The binder, a nanobody, covers a surface of ribosome-binding factor A from Planctomycetaceae that runs from helical segments across neighbouring strands and onto loops, mixing charged and hydrophobic side chains. All structures and binding outcomes here are computed, not measured.

Target sequence: MSKKPVRRGRSVSKFGDVPRRPDRKTLQLCEQVRHTLEYVLTGELDDDQLRMLYVAKVEPAPDADRLMVTVVPLTKDLRPDPVEVTTRLHANAPRLRAAVAASISRRKVPDLMYRFVETDPAAAEGSSSRGAEAVEEE

Starting binder sequence: QVQLQESGGGLVQAGGSLRLSCAASGSSISGIAVGWYRQAPGKQREFVAISRRKATIYAGSVKGRFTISRDNAKNTVYLQMNSLEPEDTAVYYCNVDRRWEGYWGQGTQVTVSA

Structure prediction before any mutation:
């Protein structure tokens, strides 16, 4: 039910205000953007803070015209400074956007927003349980 | 899945050098992050170096002394360790770092005598 009122005190104005699943085309764009940004971060940028990052996910925020890019430390042992990461992502944003523009066939290049998170949400939810099981067997 | 085997450890005097090898099988390491870690007795395992596509990352304690490299033709990652110190004594492991998890090999012992 996409219409009601998640925040009742904060009225939900209509269906469109409730988050919806992105369509397949938007999800494909997000994965293409994620792959491109990962490629650039691992090879094209020579930045000692940004090379410590992994692009964990790219998601609509709220749609295909504006995407949220979540970056996390590559491993738990790397401790990039959040202020430095944010500053350097901002400084490189035009370059990152240009790389995305070159890699996609869309007429309109999405705007990219960046978020640094110290722990990979995906590792915390599902993949770690399989890793733990595998380690125990070995 | 990637199978990893470390080799090249041994006993060496302080100031000496060793080259460790991490031979991978079952899958190509091209484009995959492969790292070296080490664990001394009674201590937590710590990061040493990671090789990604074109990027390398080193722990501060080894930067300038250790060099990680790849040979894609041999599906192997190397760790060249120079100017070794007794504090480098540990079992060294390579792994395929899949973000916050990894596959560990058996390790190879490095012992640096004063």
């Amino acid at each position: 039910m996409s219409k009601k009122p998640v925040r009742r005190g904060r009225s939900v104005s209509k269906f469109g205000d409730v988050p919806r699943r992105p369509d397949r085309k938007t999800l494909q764009l997000c994965e293409q953007v994620r792959h491109t940004l990962e490629y650039v971060l691992t090879g094209e940028l020579d930045d000692d803070q940004l090379r410590m990052l992994y692009v964990a996910k790219v998601e609509p925020a709220p749609d295909a015209d504006r995407l949220m890019v979540t970056v996390v430390p590559l491993t738990k042992d790397l401790r990039p400074d959040p202020v430095e990461v944010t500053t350097r992502l901002h400084a490189n944003a035009p370059r990152l956007r240009a790389a995305v523009a070159a890699s996609i066939s869309r007429r309109k290049v999405p705007d990219l927003m960046y978020r640094f998170v110290e722990t990979d949400p995906a590792a915390a939810e599902g993949s770690s349980s399989r890793g733990a099981e595998a380690v125990e067997e070995e | 899945q990637v199978q990893l085997q470390e080799s090249g450890g041994g006993l060496v005097q302080a100031g000496g050098s060793l080259r460790l090898s991490c031979a991978a099988s079952g899958s190509s390491i091209s484009g995959i992050a492969v790292g070296w870690y080490r664990q001394a007795p009674g201590k937590q395992r710590e990061f040493v170096a990671i090789s990604r596509r074109k990027a390398t990352i080193y722990a501060g304690s080894v930067k300038g002394r250790f060099t990680i490299s790849r040979d894609n033709a041999k599906n192997t990652v190397y760790l060249q360790m120079n100017s070794l110190e007794p504090e480098d004594t540990a079992v060294y492991y390579c792994n395929v770092d899949r973000r916050w998890e990894g596959y560990w090999g058996q390790g190879t012992q490095v012992t640096v005598s004063a």

Residues are numbered sequentially along each chain, not by an antibody scheme. Each variant is made from the best design so far, and a mutation is carried forward only where stated.

## Variant 1: K54L

Binder Lys54, in CDR2, shares a backbone hydrogen bond with target Thr42 and rests against Gly43. The K54L variant is predicted to bind about as well as the starting design. The pose shifts, but leucine keeps both contacts, suggesting that neither needs lysine's charge.

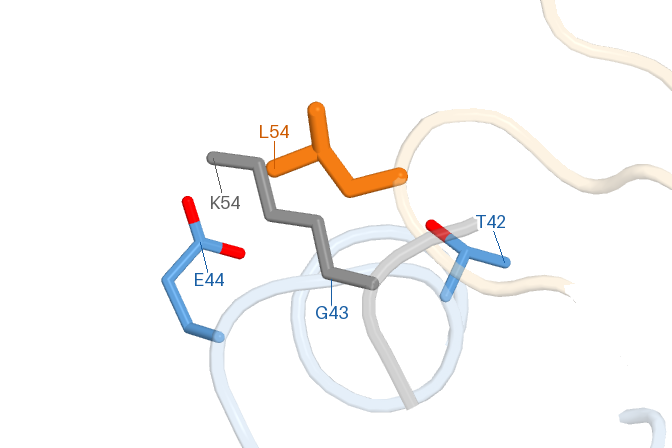
K54L beside target Thr42, Gly43 and Glu44, with the old side chain gray, the new one orange and target residues blue. These views use one predicted model apiece and draw its polar contacts as dashes; a bond that most other predictions lack is treated as absent in the text.

## Variant 2: I57D

I57D alters CDR2 where binder Ile57 lies against target Arg51, Met52 and Leu78. The predicted grip loosens greatly, and the variant cannot be placed reliably. Aspartate probably suits this largely hydrophobic patch poorly, since burying a charge is costly.

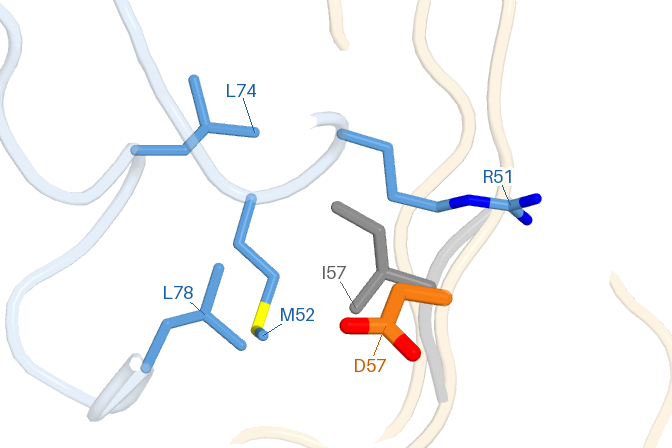
I57D laid onto the earlier design's pose, with target Arg51, Met52, Leu74 and Leu78.

## Variant 3: R53M

Binder Arg53 lies against target Tyr39, hydrogen-bonds to its backbone and to Thr42, and forms a salt bridge with Glu44. With R53M, modelled binding drops. The pose is uncertain, but methionine presumably cannot replace those polar contacts.

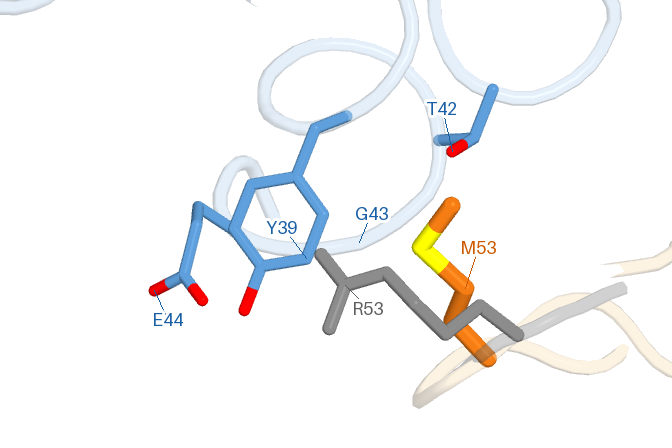
R53M with target Tyr39, Thr42 and Glu44.

## Variant 4: R52I

Binder Arg52 forms a salt bridge with target Glu38, touches Thr42 and Leu74, and hydrogen-bonds to the backbone of target Leu53. The R52I variant is a far weaker predicted binder than the best design so far. No dependable pose emerges; a short, branched, nonpolar side chain probably cannot engage Glu38.

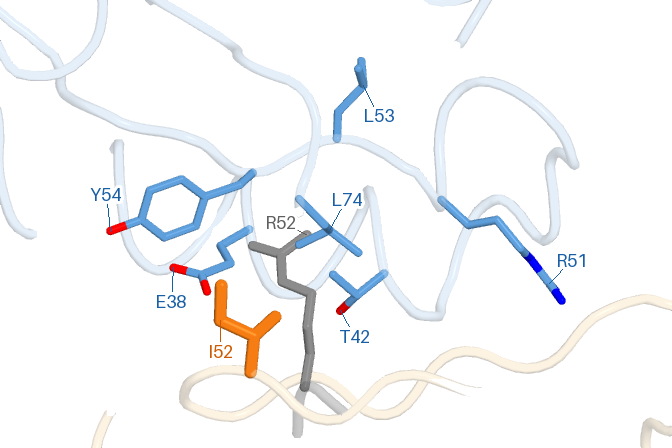
R52I with target Glu38, Thr42, Leu53 and Leu74.

## Variant 5: I50Y

Binder Ile50 only grazes target Leu74 and Thr75. As a variant of the best design so far, I50Y is predicted to bind more weakly. Its placement is unresolved, and the aromatic ring may be too bulky here.

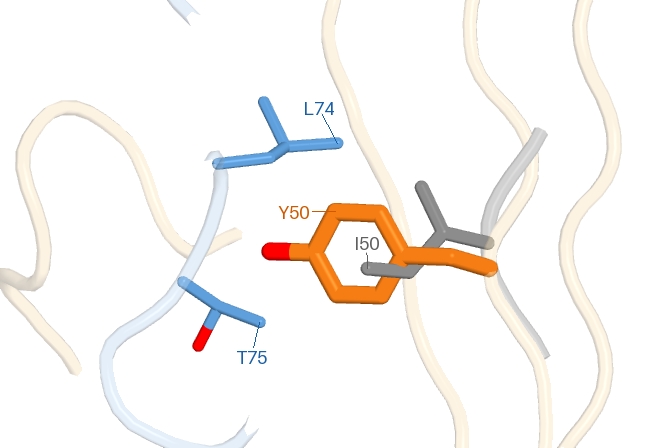
I50Y with target Leu74 and Thr75.

## Variant 6: A55L

A55L enlarges binder Ala55, which makes only faint contact with target Thr42 and Arg51. The computed grip loosens. Leucine may crowd the interface, although there is no trustworthy pose to confirm this.

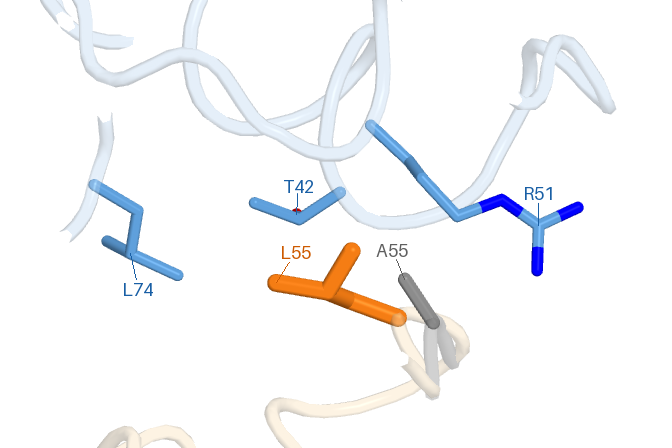
A55L laid onto the earlier design's pose, with target Thr42, Arg51 and Leu74.

## Variant 7: K54G

K54G removes the side chain of binder Lys54, the residue that meets target Thr42 and Gly43. Modelled binding drops sharply, and the pose becomes uncertain. Glycine could still form the backbone hydrogen bond, but its flexibility may unsettle the loop that presents it.

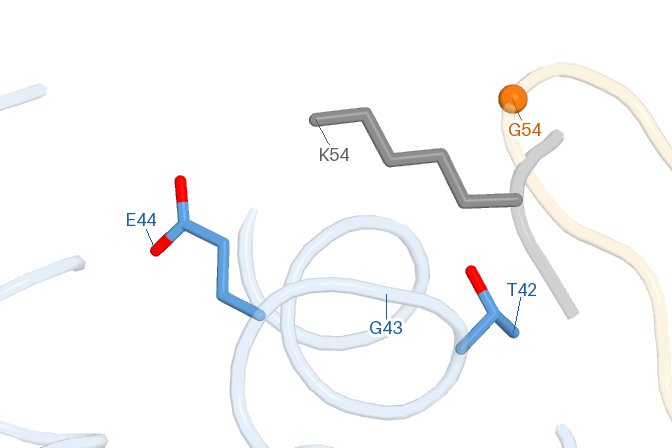
K54G with target Thr42, Gly43 and Glu44.

## Variant 8: G102E

Binder Gly102, in CDR3, has no consistent contact with the target. The G102E variant is a stronger predicted binder than the best design so far and is carried forward. Glu102 lies against target Lys76 and forms a salt bridge with it, which probably outweighs the like charge of nearby target Asp77.

Elsewhere, binder Tyr37 gains a hydrogen bond to Asp77, and binder Arg53 and Ala55 settle against target Thr42. Binder Arg52 loses its hydrogen bond to the target backbone.

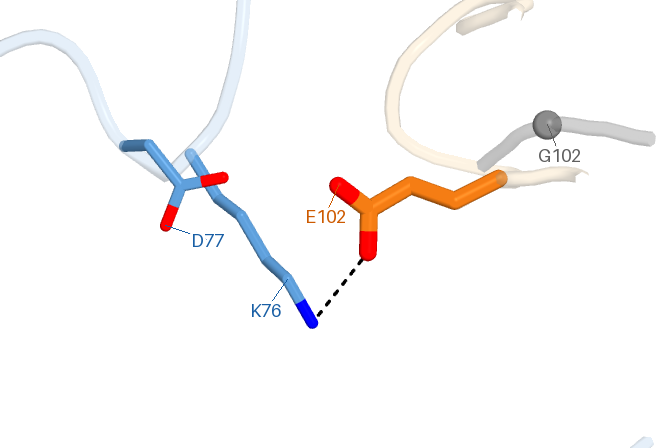
G102E with target Lys76 and Asp77.

## Variant 9: K54R

K54R preserves the positive charge of binder Lys54, which contacts target Thr42 and Gly43. The variant is predicted to bind far more weakly than the best design so far. It has no reliable pose, and the earlier contacts do not explain so large a loss.

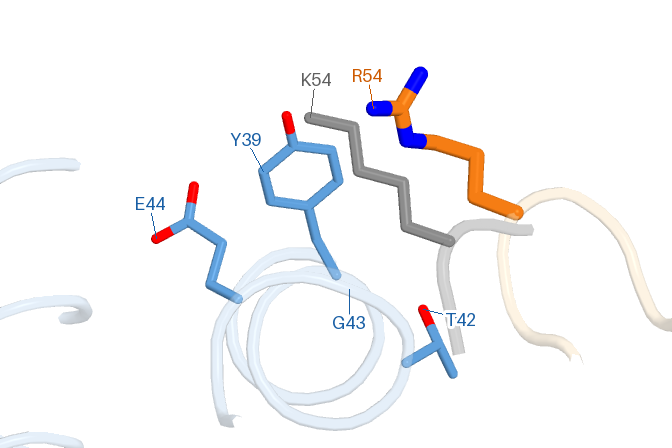
K54R with target Tyr39, Thr42, Gly43 and Glu44.

## Variant 10: K54L

K54L again replaces binder Lys54 beside target Thr42 and Gly43, now with binder Glu102 present. The predicted grip stays about as it was. Leucine retains both contacts, again suggesting that the charge is dispensable.

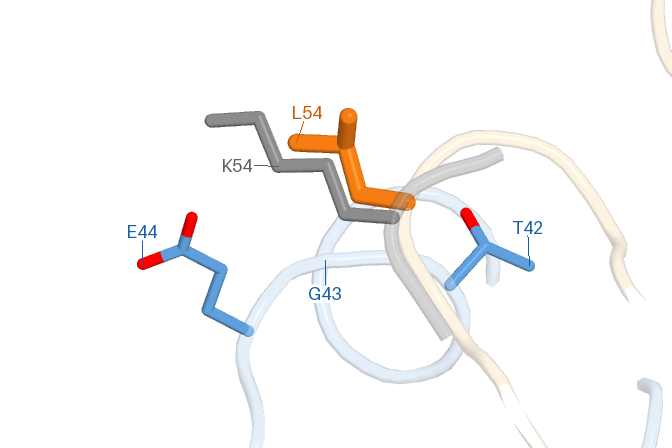
K54L with target Thr42, Gly43 and Glu44.

## Variant 11: R52H

Binder Arg52 still pairs with target Glu38 and touches Thr42 and Leu74. With R52H, modelled binding holds roughly steady. Histidine lies against Glu38 and Leu74, so ring packing may compensate for the salt bridge. Binder Arg53 loses its hydrogen bonds and its packing against Thr42, while binder Lys54 gains contact with target Tyr39.

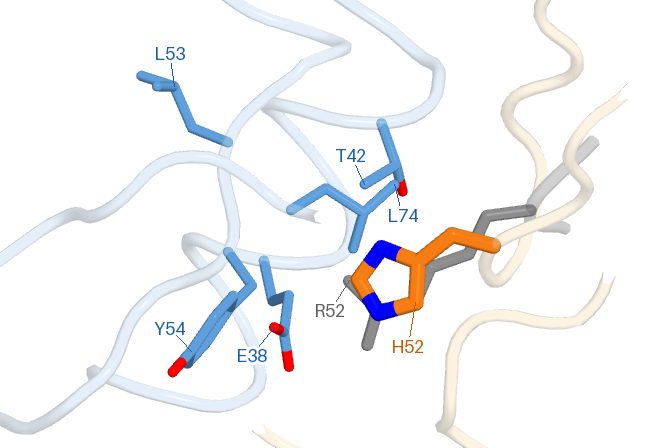
R52H with target Glu38, Thr42 and Leu74.

## Variant 12: R53T

Binder Arg53 rests on target Tyr39 and Thr42, hydrogen-bonding to the former's backbone and to the latter. The R53T variant is a far weaker predicted binder than the best design so far. Its pose is unresolved, but threonine is probably too short to keep these contacts.

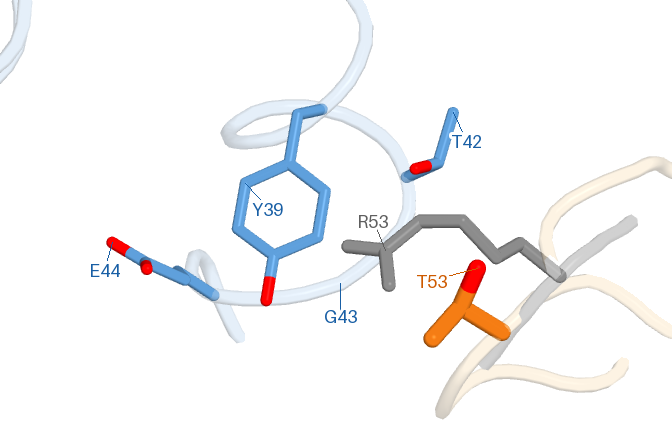
R53T with target Tyr39, Thr42 and Glu44.

## Variant 13: D97R

Binder Asp97, in CDR3, sits against target Thr75. As a variant of the best design so far, D97R is expected to bind more weakly. Arginine still touches Thr75, but the pose shifts. Binder Lys54, Arg99 and Trp100 lose hydrogen bonds to target Thr42, Tyr54 and Pro73, respectively. New packing against target Arg51 and Ala122 apparently fails to compensate.

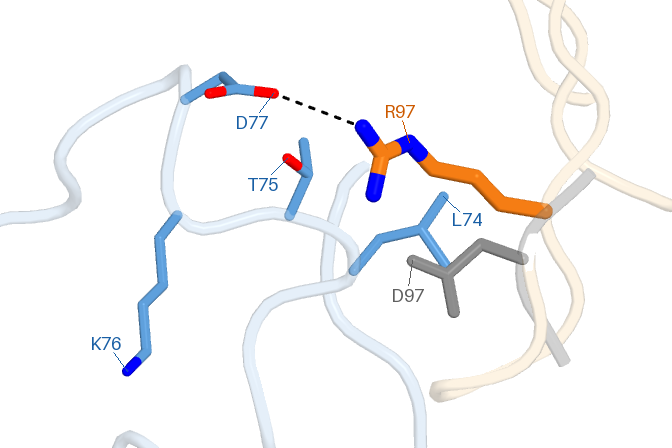
D97R with target Leu74, Thr75, Lys76 and Asp77.

## Variant 14: I50F

I50F alters binder Ile50, which now rests against target Leu78. The computed grip loosens greatly, leaving no dependable pose. Together with I50Y, this suggests that the position lacks room for an aromatic ring, with or without a hydroxyl.

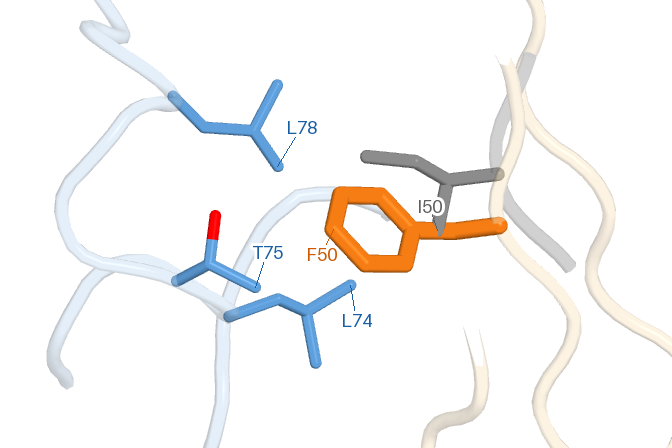
I50F with target Leu74, Thr75 and Leu78.

## Variant 15: R52Y

R52Y replaces binder Arg52, the salt-bridge partner of target Glu38 and a neighbour of Thr42 and Leu74. Modelled binding rises, and the mutation is carried forward. Tyr52 hydrogen-bonds to Glu38 and fits against target Glu38, Thr42, Tyr54 and Leu74. It probably succeeds by combining ring packing, like histidine, with a polar link, like arginine.

Binder Arg53 gives up its contacts with target Tyr39 and its hydrogen bond to Thr42. It now pairs with Glu38, close to the like charge of target Arg34.

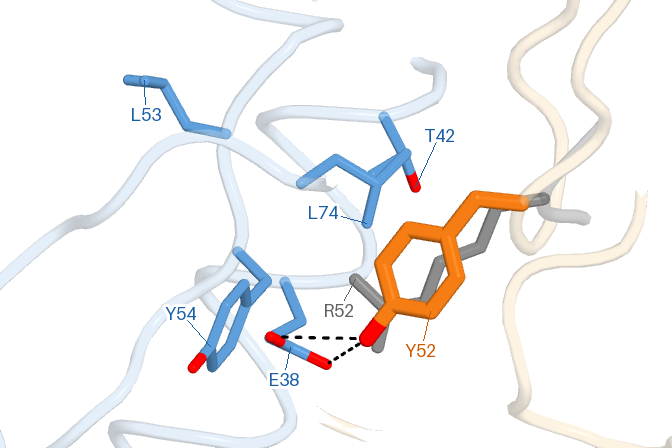
R52Y with target Glu38, Thr42, Tyr54 and Leu74.

## Variant 16: R53L

Binder Arg53 now lies against its salt-bridge partner, target Glu38, near Arg34. The R53L variant is a stronger predicted binder than the best design so far and is carried forward. Leucine nestles against target Glu38, Tyr39 and Thr42, and binder Lys54 gains packing and a backbone hydrogen bond with Thr42.

Better packing and relief of charge repulsion are the likely reasons. Methionine and threonine replace an arginine that still hydrogen-bonds to this helix, so their different outcomes may reflect the absence of binder Tyr52 as well as their shapes.

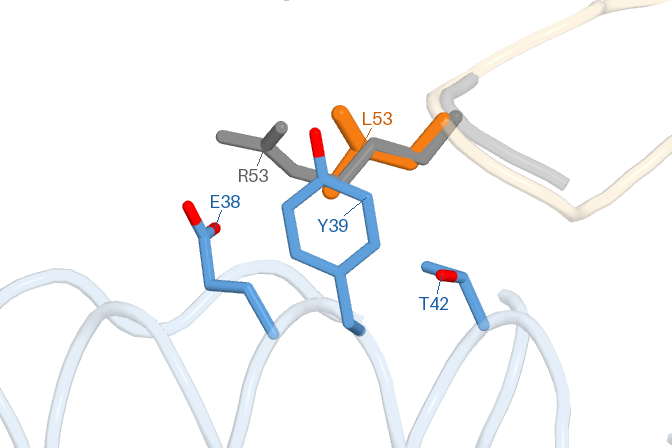
R53L with target Glu38, Tyr39 and Thr42.

## Variant 17: W100R

Binder Trp100 spreads across target Val72, Pro73, Thr75, Lys76 and Thr119 and hydrogen-bonds to the Pro73 backbone. The W100R variant is predicted to bind more weakly than the best design so far. The pose shifts and arginine touches only target Ala123, while binder Ile50 replaces Asp97 against Thr75. Losing the broad indole surface is the likely cause.

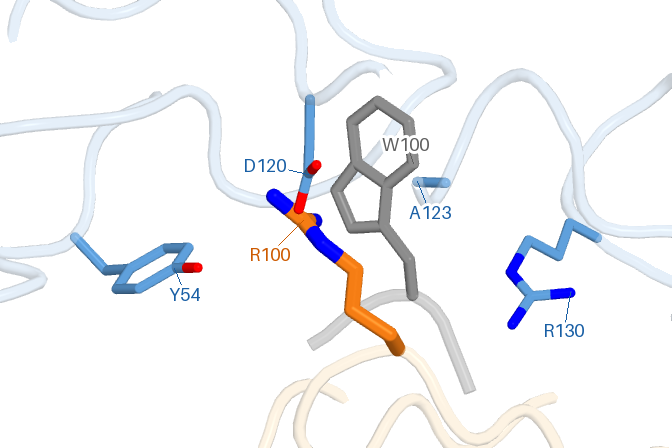
W100R with the old binder laid onto the new pose, showing target Tyr54, Asp120, Ala123 and Arg130.

## The resulting design

The best design overall carries R52Y, R53L and G102E. It is predicted to bind far better than the start, and its interface is modelled with confidence.

Final binder sequence: QVQLQESGGGLVQAGGSLRLSCAASGSSISGIAVGWYRQAPGKQREFVAISYLKATIYAGSVKGRFTISRDNAKNTVYLQMNSLEPEDTAVYYCNVDRRWEEYWGQGTQVTVSA

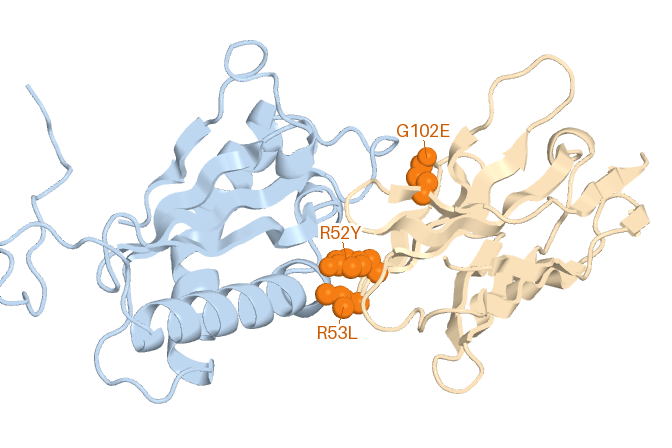
The final complex, with the target pale blue, the binder pale orange and side chains that differ from the start as orange spheres.

In the binder's CDR2, the predictions favor a ring at position 52 that can hydrogen-bond to target Glu38 and, alongside that tyrosine, leucine at 53 against the helix. Position 54 bonds through its backbone and accepts lysine or leucine. Binder Ile50 and Ile57, with framework Phe47, supply hydrophobic contact with target Leu78. In CDR3, the predictions favor aspartate at 97, tryptophan at 100 against the stretch around target Pro73, and glutamate at 102 opposite target Lys76.

They disfavor aromatic rings at binder position 50, isoleucine at 52, methionine or threonine at 53 (at least beside Arg52), glycine or arginine at 54, leucine's bulk at 55, a negative charge at 57, and arginine at 97 or 100.